Mutating a nanobody against the Rz1-like lysis system protein LysC

The target is the Rz1-like lysis system protein LysC from Desulfovibrio, or possibly one domain of it: TWKKGLRNAELCLVMSSMTAIFGCSHPAPQPAVITPPRVLLEPCAEPQNSGATLELLKAGDTEGAALAHVRYAIAVREAMALCNSRLSAIRLYYDGMEEVLRE

The starting nanobody, numbered sequentially along its chain, is: QVQLVESGGGLVQAGGSLKVSCAASGRTRSIFFTAWFRQAPGKEREFVSGIFVDGLLTYADSVKGRFTISRDNTKNTVSLQMDSLKPEDTAVYYCAAARLPSGDLSDPEEYNYWGQGTQVTVSS

Co-folded model of the target and the binder:
């Protein structure tokens, strides 16, 4: 881990290891492993069903419940599309690695 | 090998909009990720938004919903449309490109090429 920690962009890492000081030195240099940027490796988003559909059904508002469920389904589809795009970027990262290293 | 030139900066009132553009030339086919950073006086450069070679977009939380990054492959240009601007958005905006980034895309050291910057000033 680096002392710089994360910048103000909240892309993936928010944790900063502190702190205290001597004897907390970092380990030996790690083997050279080239990996895709961390943001591509985050778990796929899982939209939450807030329970709104069930609460609306309990209140007898069936039209509202249907709308809430449709919104949830759209959110799930969008999350899946984003996740597939991350997989595509990862594939292209490795495809491009051969070209860069050949230079 | 790759040159990046920003344009489109200027002065705008709070709540207004502005578009900055980054024209790339040279061996641009080796670029995996293009990003905008910004630097306000007395502060470090911070990541704003970026676009992967396949078109996947990323945004810093502070600009989500207000800024839109886009790319025109025919002009080899990446643009940042900035809406609902706030005085806090005042900064020099830099275009940056990375060939084989790993780890944290918010880290300026991951980027191989940088433009000269374009000033954006948002008056209150």
């Amino acid at each position: 881990t680096w002392k710089k920690g994360l910048r103000n962009a909240e892309l993936c890492l928010v944790m900063s290891s502190m702190t205290a000081i001597f004897g907390c030195s970092h380990p030996a240099p790690q083997p050279a492993v080239i990996t895709p940027p961390r943001v591509l490796l985050e778990p796929c988003a899982e939209p939450q069903n807030s329970g709104a559909t069930l609460e609306l059904l309990k209140a007898g508002d069936t039209e509202g419940a249907a709308l809430a469920h449709v919104r949830y389904a759209i959110a799930v589809r969008e999350a899946m599309a984003l996740c597939n795009s991350r997989l595509s970027a990862i594939r292209l990262y490795y495809d491009g690695m051969e070209e860069v290293l050949r230079e | 090998q790759v040159q990046l030139v920003e344009s489109g900066g200027g002065l705008v009132q709070a709540g207004g909009s502005l578009k900055v553009s980054c024209a790339a030339s040279g061996r641009t086919r080796s670029i995996f990720f293009t990003a905008w950073f910004r630097q306000a006086p007395g502060k470090e450069r911070e990541f704003v938004s970026g676009i992967f070679v396949d078109g996947l977009l990323t945004y810093a939380d502070s600009v989500k919903g207000r800024f839109t990054i886009s790319r025109d492959n025919t002009k080899n240009t990446v643009s940042l449309q900035m809406d609902s601007l706030k005085p806090e958005d005042t900064a020099v905006y830099y275009c940056a490109a990375a060939r084989l980034p790993s780890g944290d895309l918010s880290d300026p050291e991951e980027y191989n090429y940088w433009g000269q910057g374009t000033q954006v000033t948002v008056s209150s």

Nothing here was measured, and all structures and effects on binding are a model's predictions.

Round 1. T58N + D104E, in CDR2 and CDR3, is predicted to strengthen binding. Neither original residue has a lasting contact with the target. N58 now grazes the target's V39, while E104 forms a salt bridge with its R38, plausibly because glutamate reaches one carbon farther than aspartate. The mutations arrive together, so neither can be given the credit. Both are kept, and this design becomes the incumbent, the best so far.

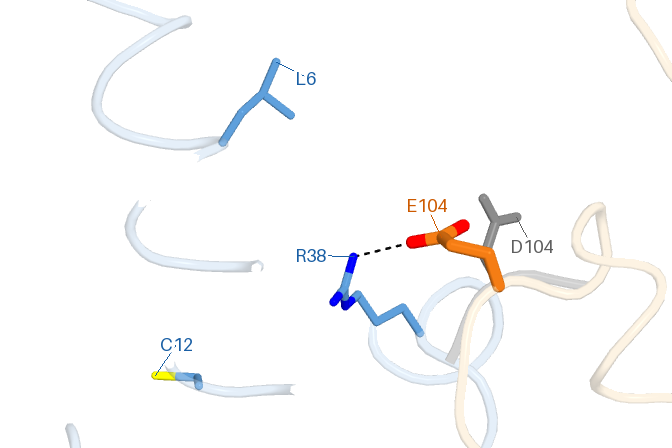
D104E is shown with target residues L6, C12 and R38, with the old side chain in gray, the new one in orange and the target's residues in blue. Dashes in these pictures mark polar contacts in a single prediction; the text counts only contacts that most of the models share.

Round 2. R27F, in CDR1, leaves predicted binding about the same. The arginine forms a salt bridge with the target's E103, whereas phenylalanine finds no regular partner. Elsewhere, binder F32 gains contact with target L92, and binder R99 loses contact with target V100. The bridge appears to be worth little, and the incumbent stays.

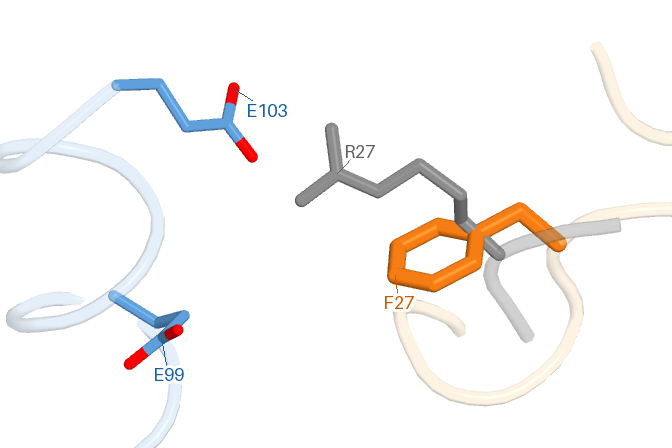
R27F is shown with target residues E99 and E103.

Round 3. N112D, in CDR3, comes out ahead in the prediction. Asparagine makes no consistent contact, but the similarly shaped, negatively charged aspartate pairs with the target's K3. Binder L100 also gains a backbone hydrogen bond to target W2 and nonpolar contacts with W2 and L101. The charge pair may help settle CDR3 against the start of the target chain. D112 is carried forward.

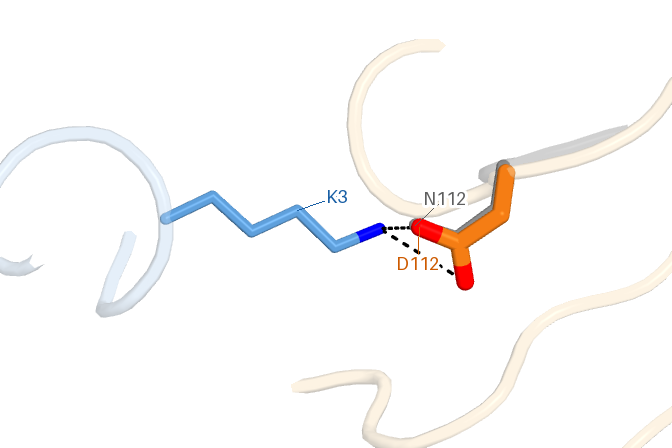
N112D is shown with target residue K3.

Round 4. E110H, also in CDR3, is predicted to weaken binding. The glutamate lies against target T1 and makes a backbone hydrogen bond to K3, and histidine keeps neither contact. Binder L100 lets go of target W2, and binder E109 loses a salt bridge with target K4. An acidic residue probably suits this lysine-bearing stretch better than a mostly neutral ring. E110 is retained.

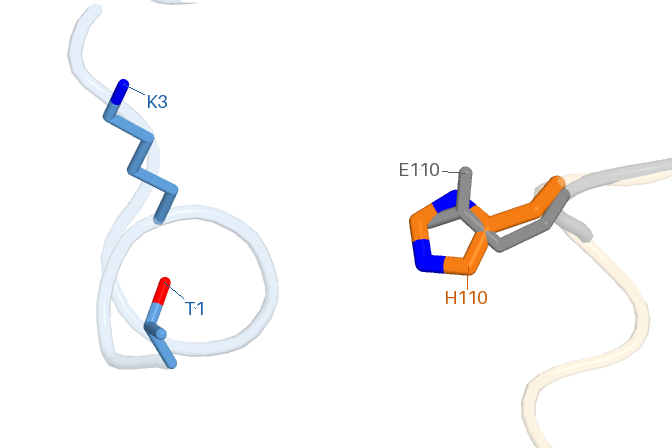
E110H is shown with target residues T1 and K3.

Round 5. With P101L, in CDR3, the design falls far behind in the prediction. Proline rests against the target's P37, and its backbone accepts a hydrogen bond from Y93. Leucine keeps only the P37 contact. Binder L105 gains target V39, but binder F32 loses A89, and binder L100 loses target L101 and its hydrogen bond to W2. Proline restricts the backbone, so these scattered losses suggest that it holds the loop in a useful shape. The mutation is dropped.

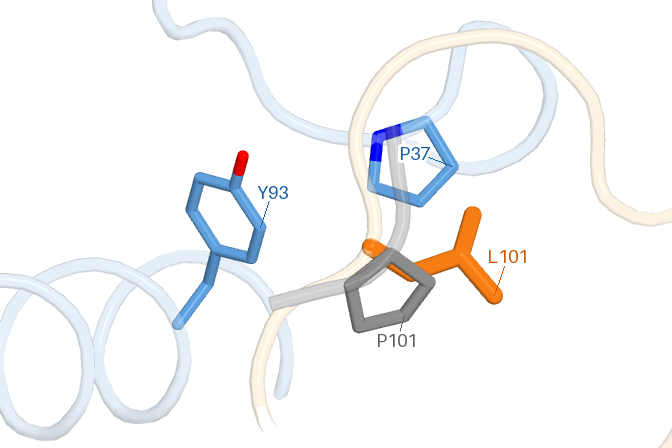
P101L is shown with target residues P37 and Y93.

Round 6. V53W + D54Y, in CDR2, is predicted to weaken binding greatly. In the incumbent, V53 touches target L92, while D54 sits against A89 and L92 and hydrogen-bonds to the A89 backbone. The mutant cannot be placed reliably on the target, so its contacts are unknown. Two large rings may be too much for a spot so close to a helix, though either alone could be responsible. Both are discarded.

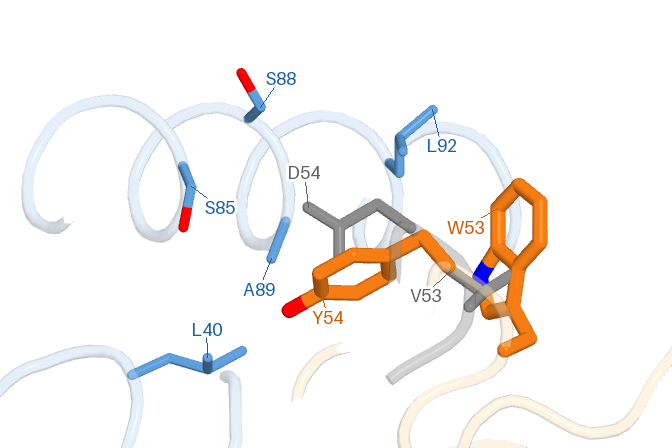
V53W + D54Y is shown with target residues L40, S85, S88, A89 and L92.

Round 7. L56F, in CDR2, comes out far behind in the prediction. Leucine leans on the target's R86, and phenylalanine extends this to L40 and S85. Binder F52 also gains target V39. However, binder F32 loses target P37, and binder S102 loses a hydrogen bond to T35. The larger ring seems to make its contacts by shifting the other loops out of place, so touching more of the target need not help. L56 stays.

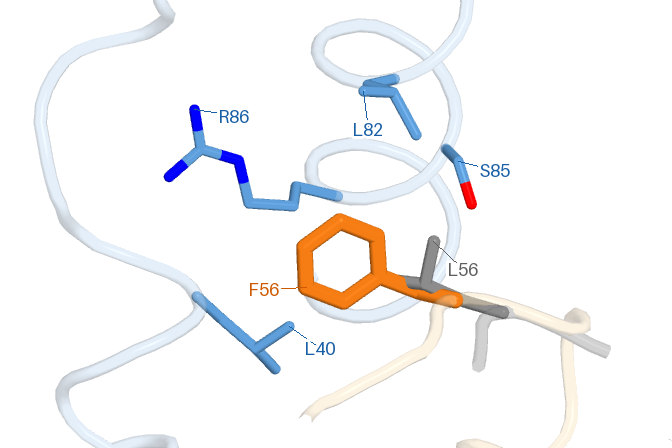
L56F is shown with target residues L40, L82, S85 and R86.

Round 8. D54N, in CDR2, is predicted to strengthen binding. Aspartate hydrogen-bonds to the backbone of target A89 and touches A89 and L92. Asparagine keeps the nonpolar contact with A89, but bonds instead to the S85 backbone and the side chains of S85 and S88. Its amide can both donate and accept hydrogen bonds, which likely suits these serines and avoids pressing a charge against an uncharged patch of helix. N54 joins the incumbent.

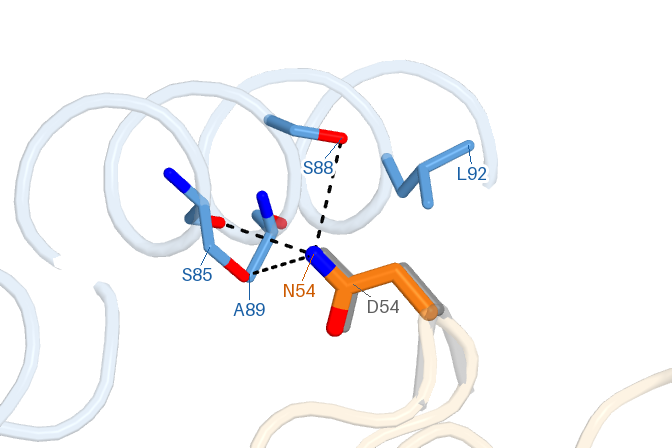
D54N is shown with target residues S85, S88, A89 and L92.

Round 9. F32Y, in CDR1, makes little difference to predicted binding. Phenylalanine nestles among the target's P37, L40, A89, L92 and Y93. Tyrosine keeps P37, L92 and Y93, trading the nonpolar contacts with L40 and A89 for a hydrogen bond to the A89 backbone. Binder N54 also picks up L92. The gains and losses apparently balance, and F32 remains.

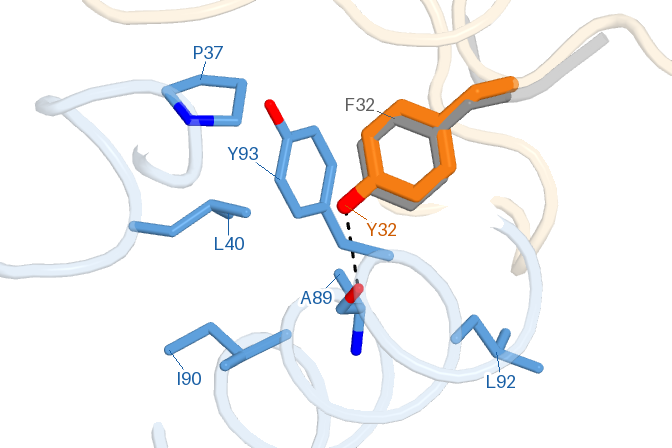
F32Y is shown with target residues P37, L40, A89, L92 and Y93.

Round 10. For N54D + L100F, in CDR2 and CDR3, the prediction is much weaker binding. Aspartate bonds to target S88 and the A89 backbone but gives up the bonds to S85. Binder L100 touches target W2, I34, Y93, M97, V100 and L101. Phenylalanine keeps Y93, M97 and V100 and adds G96, but loses the others, along with the backbone bond to W2. Binder F32 and R99 also lose target L92 and V100, respectively. A flat ring may fit this hollow poorly, but undoing the favorable D54N probably contributes too. Neither mutation is kept.

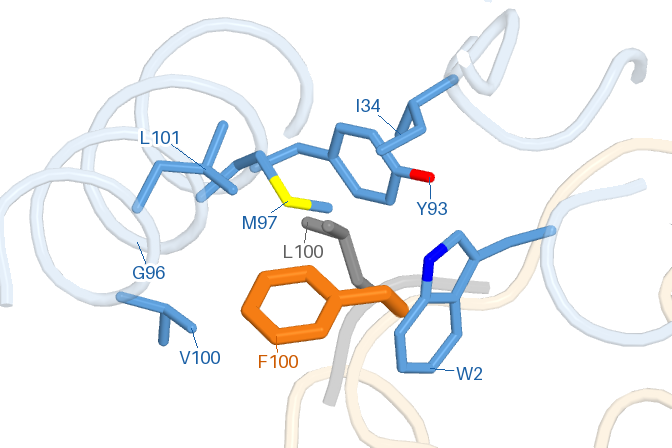
L100F is shown with target residues W2, I34, Y93, M97, V100 and L101.

Round 11. N54L + R99F, in CDR2 and CDR3, lands far behind the incumbent in the prediction. L54 lies against target S88, A89 and L92 but cannot reproduce asparagine's hydrogen bonds. F99 keeps arginine's contact with target V100 and forfeits its salt bridge with E103. Binder F52 and L100 gain target V39 and G96, but V53 loses L92, and L100 loses target I34 and L101. Both mutations replace polar interactions with nonpolar ones, and their costs cannot be separated. The incumbent stands.

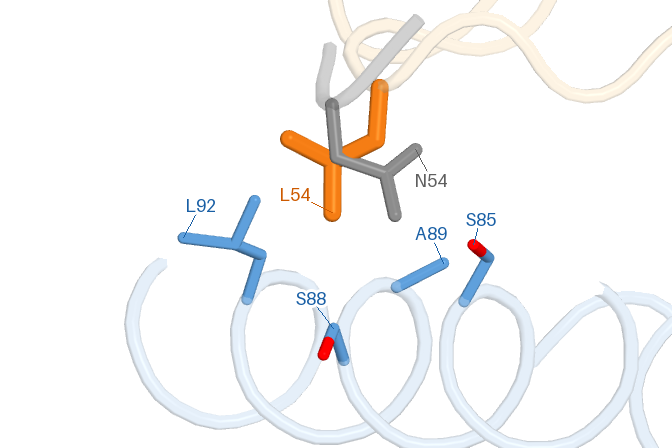
N54L is shown with target residues S85, S88, A89 and L92.

Round 12. S102G, in CDR3, is predicted to bind about as well as the incumbent. Serine hydrogen-bonds to target T1 and to both the side chain and backbone of T35. Glycine only brushes T35, P36, P37 and Y93, and binder L100 loses target I34. The serine's bonds may add little over bonds to water, though the contacts alone do not explain the tolerance. S102 stays.

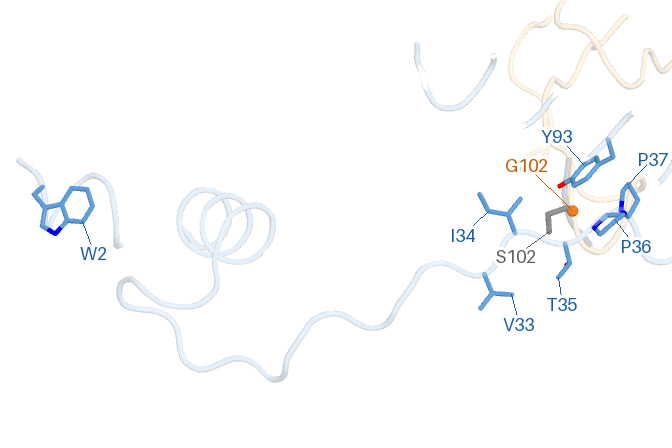
S102G is shown with target residues T35, P36, P37 and Y93.

Round 13. F52W + L100V, in CDR2 and CDR3, sharply weakens predicted binding. The original F52 rests on target L40, and L100 occupies the hollow around W2, Y93 and M97. The model finds no trustworthy arrangement for the mutant complex. Tryptophan may crowd the first site, or the shorter valine may underfill the second, but this pair cannot show which. Both are set aside.

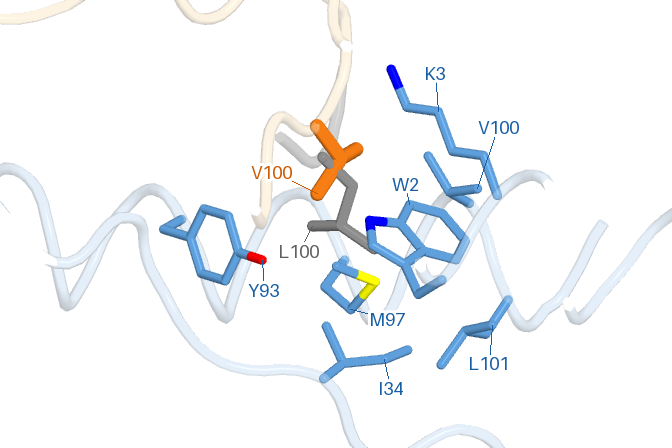
L100V is shown with target residues W2, I34, Y93, M97, V100 and L101.

Round 14. F52Y + Y111Q, in CDR2 and CDR3, comes out behind in the prediction. Y52 touches target L40 just as phenylalanine does, while Q111 loses tyrosine's faint contact with target K3. Binder F32 loses target L92, and the bridge from binder E104 to R38 breaks. The small changes at the mutated sites do not explain the result, and an indirect shift of the loops is possible. The incumbent is unchanged.

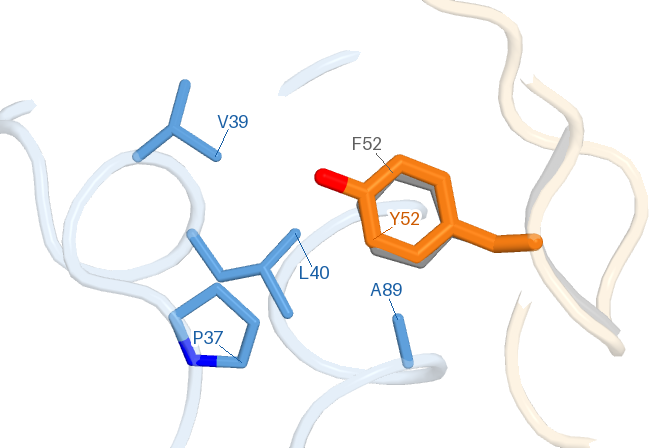
F52Y is shown with target residues P37, V39, L40 and A89.

Round 15. E104L, in CDR3, neither strengthens nor weakens predicted binding appreciably. Glutamate's salt bridge with target R38 gives way to a glancing contact from leucine. The bridge thus looks dispensable, which cautions against crediting it with the gain in round 1. E104 is retained.

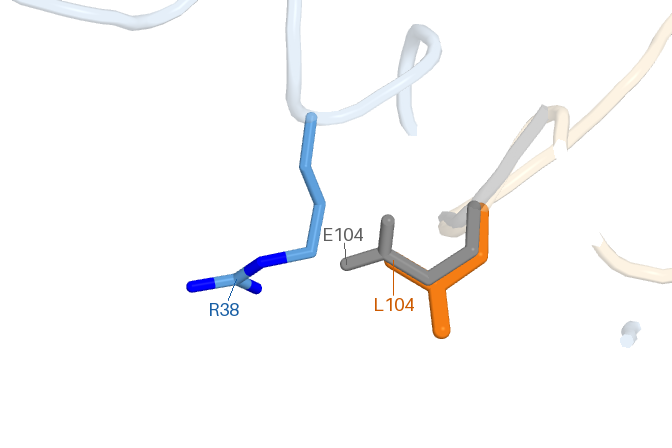
E104L is shown with target residue R38.

Round 16. R27H + S30P, in CDR1, finishes about level with the incumbent in the prediction. Histidine loses arginine's bridge to target E103, but binder R29 forms one in its place. Position 30 exchanges a slight touch on target V100 for one on E99, and binder L100 loses target L101. As in round 2, R27 seems replaceable, here perhaps helped by its neighbor. Neither mutation is adopted.

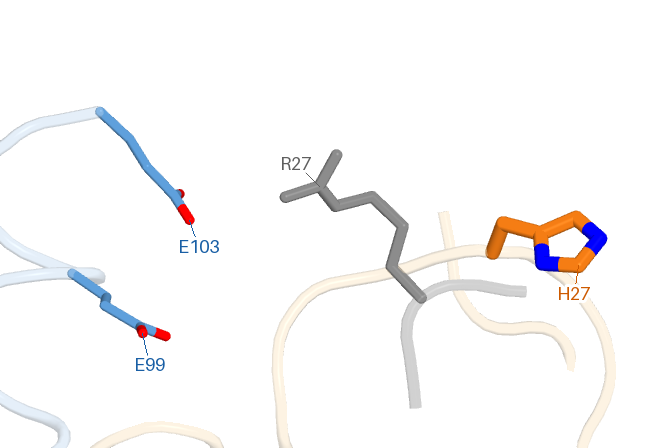
R27H is shown with target residues E99 and E103.

Round 17. F32Q + N54L, in CDR1 and CDR2, is predicted to weaken binding severely. Glutamine keeps only target Y93 from the cluster that surrounds phenylalanine. L54 again replaces the hydrogen bonds to the serines with nonpolar contacts at S88, A89 and L92. Binder F52 gains target P37 and V39, while L100 loses target L101 and S102 loses a bond to T35. A polar side chain in a nonpolar site and the reverse are both plausible causes. The pair is discarded.

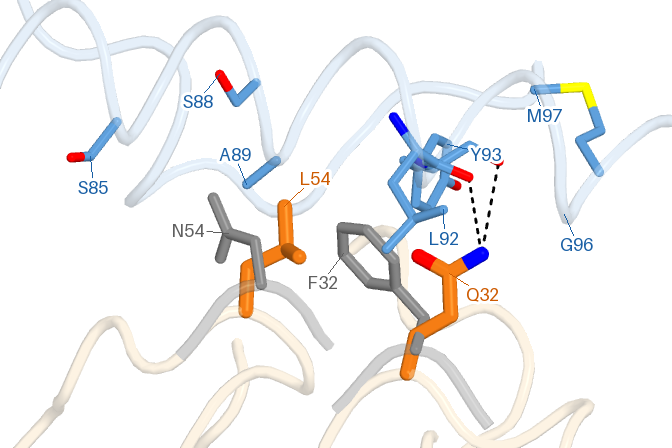
F32Q + N54L is shown with target residues S85, S88, A89, L92 and Y93.

Round 18. D112N, in CDR3, leaves predicted binding roughly unchanged. The bridge to target K3 disappears, as do binder L100's contacts with target W2 and L101. This reverses the structural changes of round 3 without a matching penalty, and the contacts do not say why. The benefit of aspartate is therefore uncertain, or may depend on the rest of the design, which now includes N54. D112 stays.

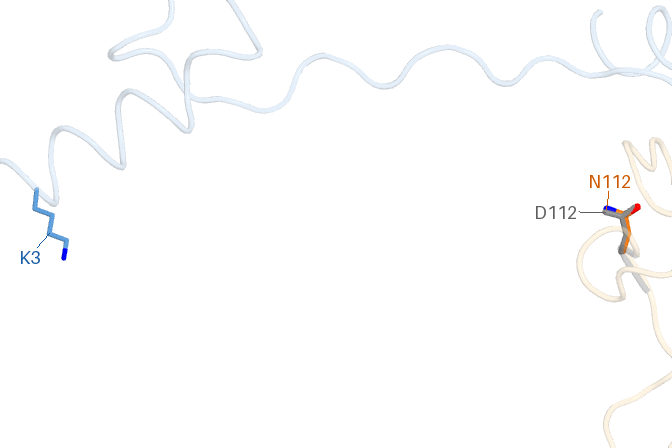
D112N is shown with target residue K3.

Round 19. P101M, in CDR3, is predicted to weaken binding. Methionine preserves both the contact with target P37 and the backbone bond to Y93, which may explain why it costs less than leucine. Binder L105 again gains target V39, but F32 loses L92, and L100 loses target L101 and its hydrogen bond to W2. Both replacements disturb L100, supporting the inference that proline shapes the loop. P101 is kept.

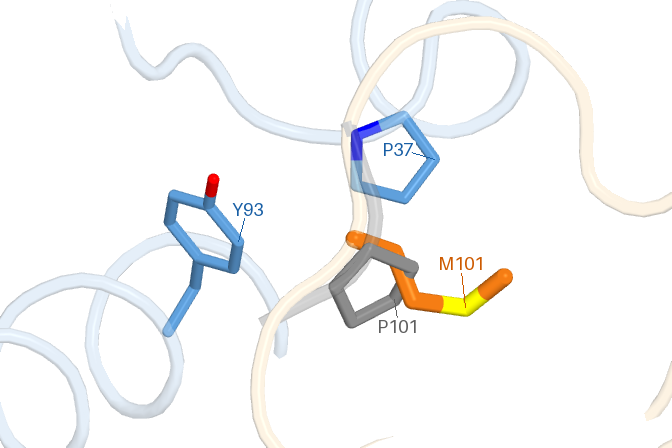
P101M is shown with target residues P37 and Y93.

The best design overall is the incumbent from round 8, carrying D54N + T58N + D104E + N112D. It is predicted to bind far more strongly than the start, with moderate confidence in the modelled interface.

Its sequence is: QVQLVESGGGLVQAGGSLKVSCAASGRTRSIFFTAWFRQAPGKEREFVSGIFVNGLLNYADSVKGRFTISRDNTKNTVSLQMDSLKPEDTAVYYCAAARLPSGELSDPEEYDYWGQGTQVTVSS

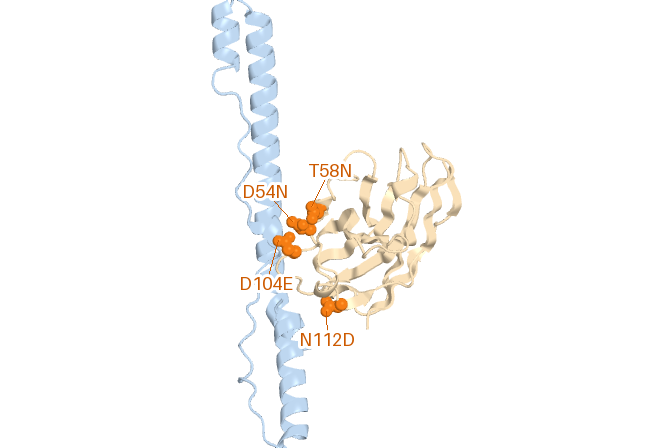
The whole final complex is shown with the target in pale blue, the binder in pale orange and the side chains that differ from the start as orange spheres.

Against this target, the predictions favor a nonpolar core with precisely placed polar groups beside it. Binder position 32 suits phenylalanine or tyrosine against target P37, L92 and Y93. Position 100 appears to suit leucine in the hollow around target Y93, M97 and V100, although its alternatives come only in pairs. Proline is preferred at 101, leucine at 56, and asparagine at 54, where it meets the target's S85 and S88. Near the target's K3, glutamate is favored at binder position 110, and aspartate less certainly at 112. The polar contacts of binder residues 27, 102 and 104 can each be lost at little predicted cost.

The predictions argue against replacing P101, putting histidine at 110 or enlarging L56 to phenylalanine. On the weaker evidence of paired mutations, they also discourage larger rings at 52 to 54, leucine at 54 and glutamine at 32. They favor side chains that fit their own site while leaving the neighboring loops' contacts in place.